The target is a dehydratase from Xanthomonas, and the sequence used here may represent only one domain of the enzyme. The binding site spans a helical segment, neighbouring β-strands and adjoining loops. The binder is a nanobody of 124 residues.

Target sequence: MVVLDHVLQAVEALHGPRAAARLPQVKFVQPLLPGQTASILLEGEGPRWRFRVQRDDALLVSGELVAEAAA

Starting nanobody: QVKLEESGGGSVQTGGSLRLTCAASGRTSGLFTMGWFRQAPGKEREFVSGILIGNGRTGYADSVKGRFTISRDNAKNTVDLQMNSLKPEDTAIYYCAADKRIAINGFDFKYDYWGQGTQVTVSS

Residues are numbered sequentially along each chain, without an antibody numbering scheme. All structures and effects described here are model predictions, and none has been checked by experiment.

In the starting design, the nanobody's CDR3 loop runs along the target strand from A38 to L41, while F32 of its CDR1 rests against the target's helical L14. Each mutant is built on and compared with the baseline, the best design so far, which stays in place unless a change is stated.

## Mutant 1: positions 32 and 104

With F to Y at position 32 and I to L at position 104, the nanobody is predicted to be a far weaker binder than the baseline. Originally, F32 touches target L14, and I104 in CDR3 lies against target H6, A38 and I40, with a backbone hydrogen bond to A38. The mutant has no reliable pose. An added hydroxyl beside a leucine or a shifted branch point could each disturb the fit, but this pair cannot separate them.

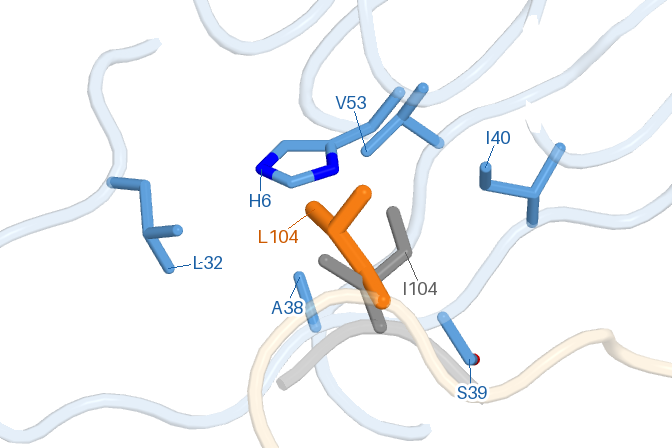
I to L at position 104 near target H6, A38 and I40, with the old side chain gray, the new one orange and target residues blue. Only one of the repeated predictions is pictured each time, with dashes for its possible hydrogen bonds; a bond that most other predictions lack is treated as absent in the text.

## Mutant 2: positions 102 and 103

For I to E at position 102 with A to L at position 103, predicted binding falls far below the baseline. In CDR3, I102 meets target A10 and L14 and pairs its backbone with I40, while A103 only grazes target A38. No dependable pose remains. A carboxylate on this nonpolar patch is a plausible cause, although the larger residue at 103 may contribute.

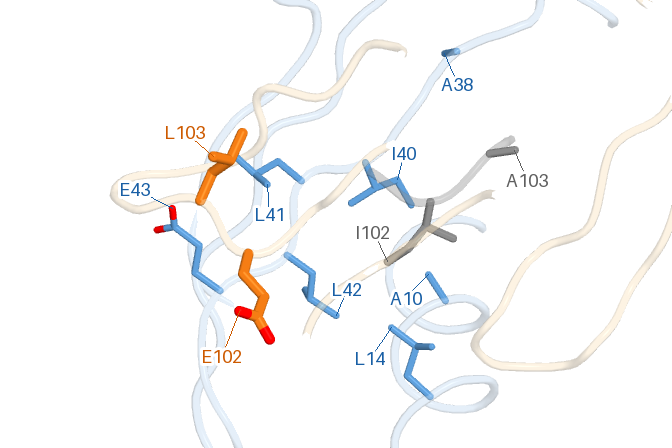
I to E at position 102 and A to L at position 103, laid onto the baseline pose near target A10, L14, A38 and I40.

## Mutant 3: position 108

D to Q at position 108 appears detrimental to predicted binding. This CDR3 residue goes from brushing target T37 to forming a backbone hydrogen bond with it. The contacts do not explain the decline; the aspartate may help shape the loop itself.

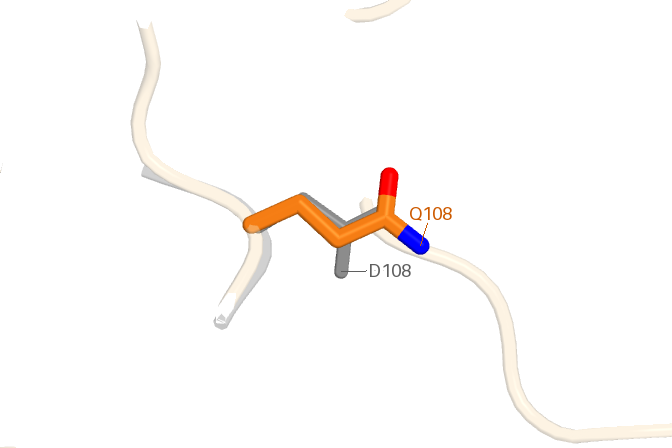
D to Q at position 108, with no target residue close enough to be drawn.

## Mutant 4: positions 30 and 32

A nanobody with G to I at position 30 and F to H at position 32 is predicted to bind more strongly than the baseline. Both swaps lie in CDR1. Position 30 has no stable target contact before or after, and H32 meets target L14 as F32 did. The contacts leave the gain unexplained, and neither swap can be credited alone. Both are carried into the new baseline.

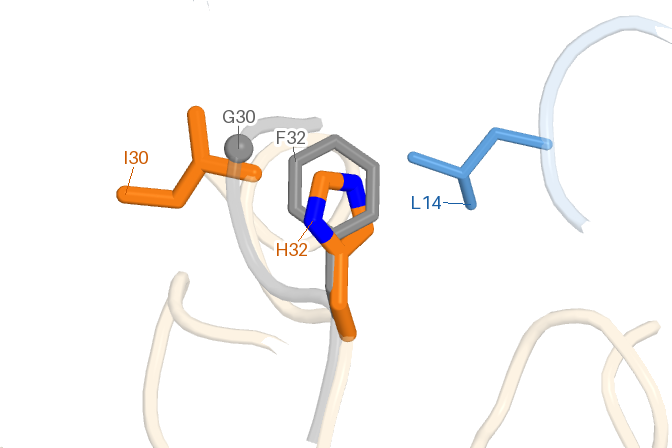
F to H at position 32 and G to I at position 30, shown with target L14.

## Mutant 5: position 110

Set against the baseline, K to P at position 110 is about equivalent in predicted binding. The CDR3 lysine lies against target D56 and forms a salt bridge with D57, whereas proline keeps only the D56 contact. The bridge seems to add little, as is common for charge pairs exposed to water.

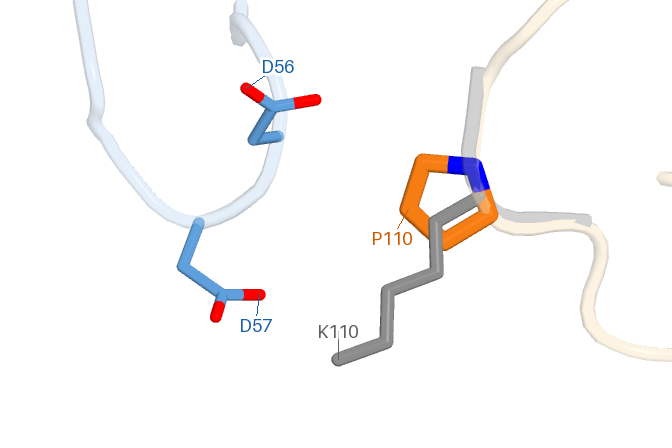
K to P at position 110 beside target D56 and D57.

## Mutant 6: position 105

N to S at position 105 appears highly detrimental to modelled binding. In CDR3, N105 rests on target G35 and hydrogen-bonds to the backbone of Q36. Serine retains a bond to Q36 but loses G35, and nanobody D108 gains a backbone hydrogen bond to target T37. Hydrogen bonding alone seems insufficient here, and the fit of the asparagine against the target loop probably matters.

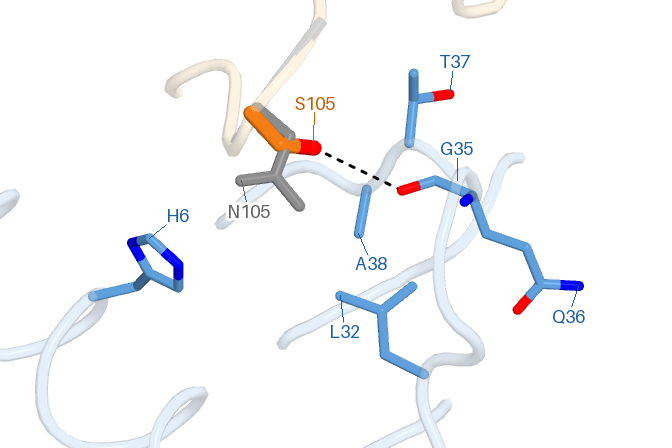
N to S at position 105 beside target G35, Q36 and T37.

## Mutant 7: positions 100 and 101

The mutant with K to E at position 100 and R to Y at position 101 is expected to bind far more weakly than the baseline. These CDR3 residues cover the target strand, K100 at L41 and R101 across S39, I40 and L41. After the swaps, no pose can be assigned with confidence. Losing two long, flexible, positive side chains could upset both packing and charge balance, though their separate roles are unresolved.

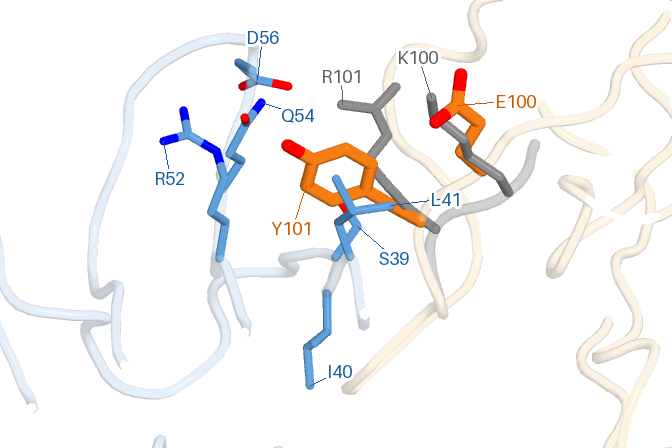
K to E at position 100 and R to Y at position 101 near target S39, I40, L41 and D56.

## Mutant 8: position 104

Relative to the baseline, I to P at position 104 gives weaker predicted binding. Proline keeps target H6 and I40 and reaches Q9, but loses both the contact and the backbone hydrogen bond with A38. Nanobody I102 also loses a baseline contact with target L42. Proline has no amide hydrogen and restricts the backbone, which probably suits it poorly to pairing with a strand.

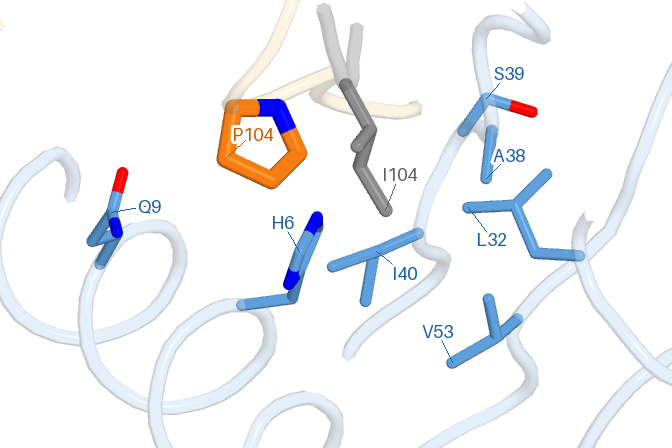
I to P at position 104 near target H6, Q9, A38 and I40.

## Mutant 9: positions 54 and 106

Together, G to V at position 54 and G to A at position 106 appear detrimental to predicted binding. In CDR2, valine presses against target A13 and L14, which glycine only skimmed. In CDR3, A106 touches target T37 but lacks the backbone hydrogen bond that G106 made to it. Nanobody N55 also leaves target A13, and I102 leaves L14 and L42. Crowding by valine, the lost bond, or both may be responsible.

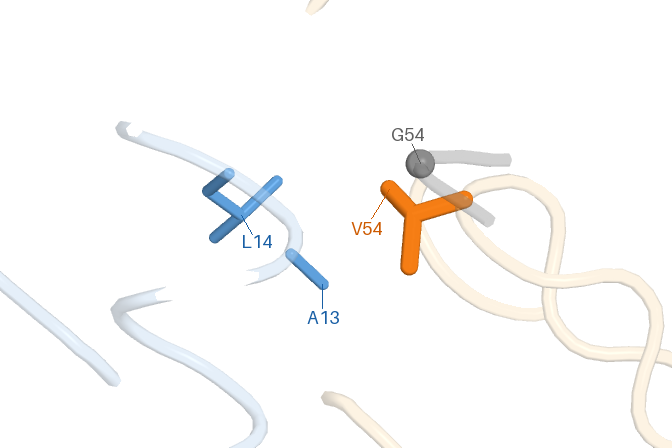
G to V at position 54 beside target A13 and L14.

## Mutant 10: positions 102 and 104

With I to P at position 102 and I to M at position 104, predicted binding is far weaker than the baseline's. The two isoleucines cover target H6, A10, L14, A38, I40 and L42 and supply backbone hydrogen bonds to the strand. The mutant yields no trustworthy pose. Proline could interrupt the pairing and methionine could fit less snugly, but neither is tested alone.

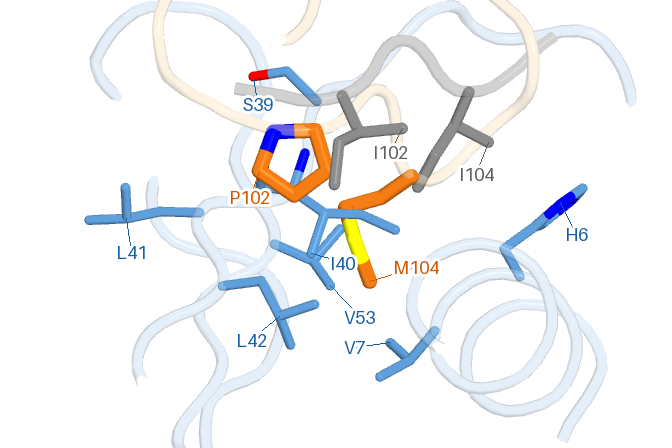
I to P at position 102 and I to M at position 104, laid onto the baseline pose near target H6, I40 and L42.

## Mutant 11: position 32

Compared with the baseline, H to N at position 32 is roughly equivalent in modelled binding. Asparagine touches target L14 just as histidine does, suggesting that this CDR1 contact does not need an aromatic ring.

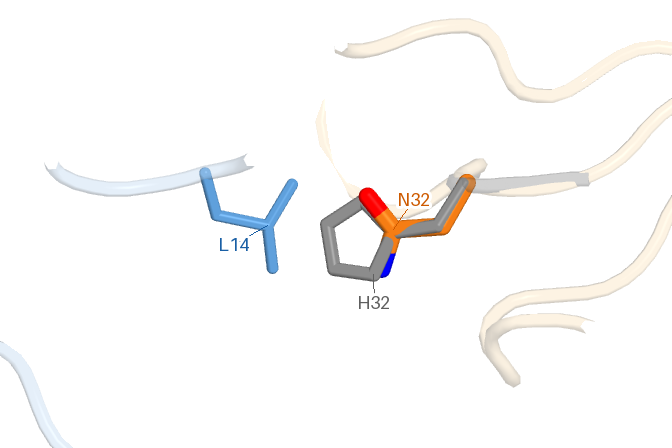
H to N at position 32 beside target L14.

## Mutant 12: positions 32 and 106

H to K at position 32 with G to D at position 106 appears unfavorable for predicted binding. Lysine preserves the contact with target L14, while aspartate touches target T37 without the glycine's backbone hydrogen bond. The same bond disappears with A106, hinting that the loop needs glycine's conformational freedom. A charge beside L14 may also carry a cost.

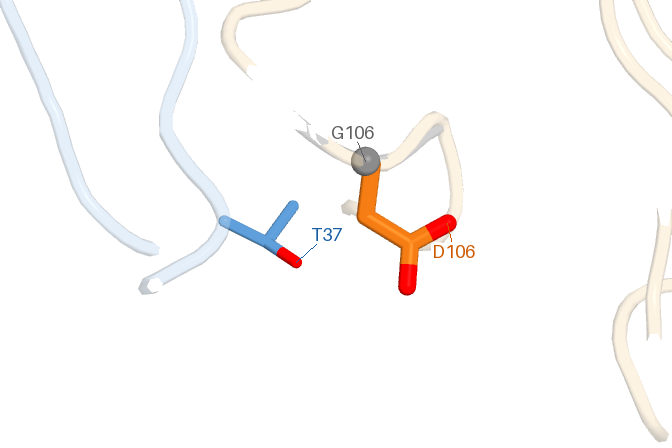
G to D at position 106 beside target T37.

## Mutant 13: positions 105 and 106

A nanobody with N to R at position 105 and G to S at position 106 is predicted to be a much weaker binder than the baseline. The original pair engages the target loop from G35 to T37, with hydrogen bonds to Q36 and T37. The mutant finds no convincing pose. Enlarging both residues may prevent CDR3 from following this loop closely.

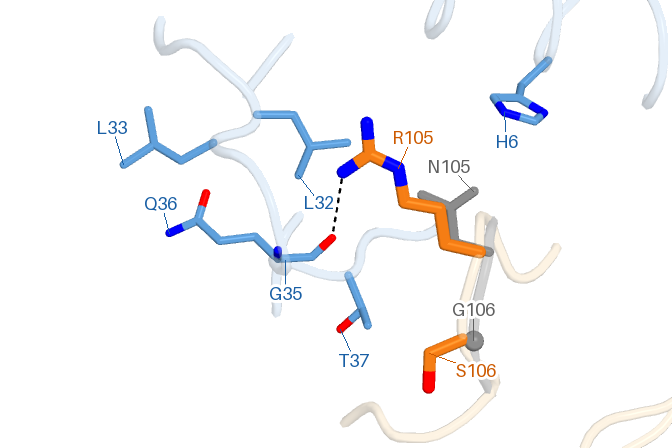
N to R at position 105 and G to S at position 106 near target G35, Q36 and T37.

## Mutant 14: positions 102 and 103

For I to L at position 102 with A to W at position 103, computed binding is far weaker than the baseline's. Leucine keeps target A10, L14 and the backbone bond to I40, but loses L42. Tryptophan spreads over target A38 and S39, where alanine made little contact. Nanobody N105 gains target T37, and K110 loses its salt bridge to target D57. Altered branching or excess bulk may strain the fit despite the added contacts.

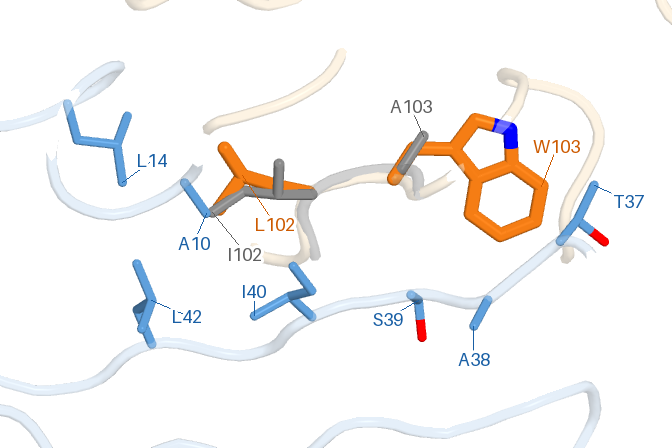
I to L at position 102 and A to W at position 103 near target A10, L14, A38, S39 and I40.

## Mutant 15: position 105

On its own, N to R at position 105 appears strongly detrimental to predicted binding. Arginine still hydrogen-bonds to the backbone of target Q36, but the G35 contact goes and the nanobody shifts on the target. Since both a shorter and a longer side chain lose G35 and fare poorly, the size and shape of asparagine seem important.

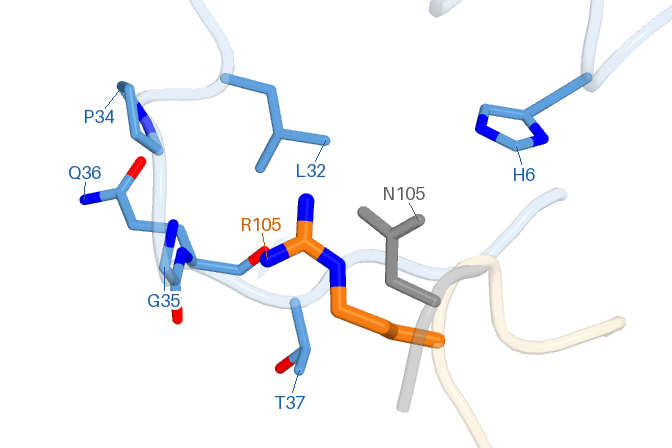
N to R at position 105 near target G35, Q36 and T37.

## Mutant 16: position 104

The nanobody with I to L at position 104 alone is predicted to bind more weakly than the baseline. Leucine retains the isoleucine's contacts and backbone bond and adds target S39. Nanobody R101 and N105 gain hydrogen bonds to the backbones of target D56 and A38, respectively, while N55 loses target A13. These changes do not readily explain the decline. Isoleucine's β-branching, which favors an extended backbone, may be what leucine lacks.

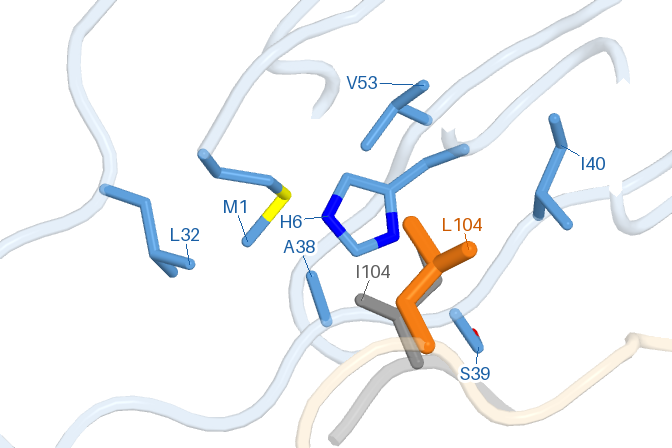
I to L at position 104 among target H6, A38, S39 and I40.

## Mutant 17: position 110

Against the baseline, K to D at position 110 leaves predicted binding about the same. Aspartate gives up the lysine's interactions with target D56 and D57 and makes no lasting target contact. Tolerance of a reversed charge supports the inference that this salt bridge is dispensable.

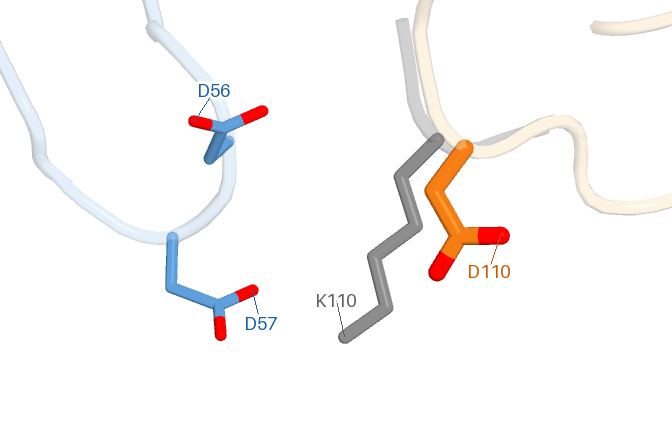
K to D at position 110 near target D56 and D57.

## Mutant 18: position 54

G to A at position 54 appears beneficial to predicted binding. Where the CDR2 glycine only skimmed target A13 and L14, alanine settles against A13. A methyl group probably fills a small gap beside the helix without the crowding that valine may cause. Nanobody I102 loses target L42, so that contact seems nonessential. This mutant becomes the baseline.

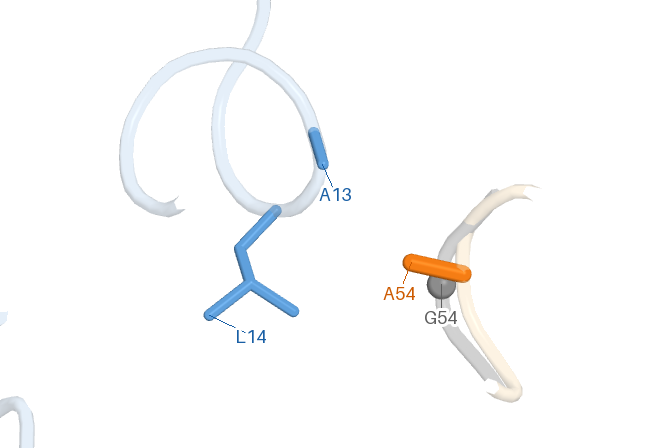
G to A at position 54 beside target A13 and L14.

## Mutant 19: positions 101 and 107

With R to N at position 101 and F to Y at position 107, the nanobody is expected to bind far more weakly than the baseline. In CDR3, R101 stretches across target S39, I40 and L41, whereas F107 scarcely reaches target T37. The mutant has no reliable pose. Losing the long arginine is the more obvious explanation, but an effect of tyrosine on the loop cannot be excluded.

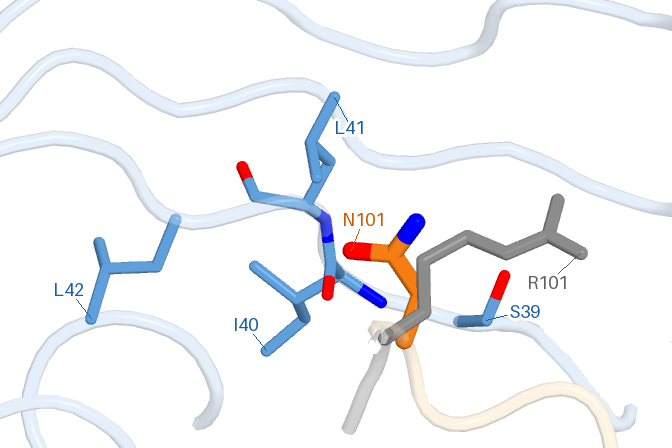
R to N at position 101, laid onto the baseline pose near target S39, I40 and L41.

## The resulting design and its interface

The best design overall is mutant 18, which carries G to I at position 30, F to H at position 32 and G to A at position 54. Its modelled interface is confident, and its predicted binding is far stronger than that of the starting nanobody.

Final nanobody: QVKLEESGGGSVQTGGSLRLTCAASGRTSILHTMGWFRQAPGKEREFVSGILIANGRTGYADSVKGRFTISRDNAKNTVDLQMNSLKPEDTAIYYCAADKRIAINGFDFKYDYWGQGTQVTVSS

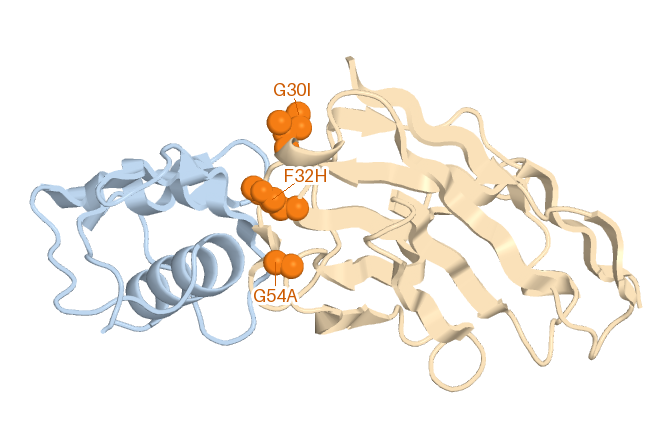
The final complex, with the target pale blue, the nanobody pale orange and side chains that differ from the start as orange spheres.

The predictions favor a CDR3 that pairs its backbone with target A38 and I40 and covers the nonpolar surface between strand and helix. Isoleucine is preferred at nanobody position 104, even over leucine. At the target loop, asparagine at 105 fits against G35 and bonds to Q36, and glycine at 106 appears to permit the bond to T37. The models also favor keeping I102, a small A103, and the long, positive K100 and R101 over the target strand, although these positions, like 106, are changed only in pairs. Nanobody F109 contacts target T37 and S39 but is never varied.

Beside the target helix, the predictions favor a small nonpolar side chain at nanobody position 54 and accept histidine or asparagine at 32, in the presence of I30. Position 110 tolerates loss or reversal of its charge. The models disfavor proline at 104, serine or arginine at 105 and glutamine at 108, and the paired swaps caution against charge at 102 and bulk at 103 or 106. Extra contacts alone do not ensure stronger predicted binding: the gains here come from modest changes in CDR1 and CDR2 that leave the CDR3 sequence intact.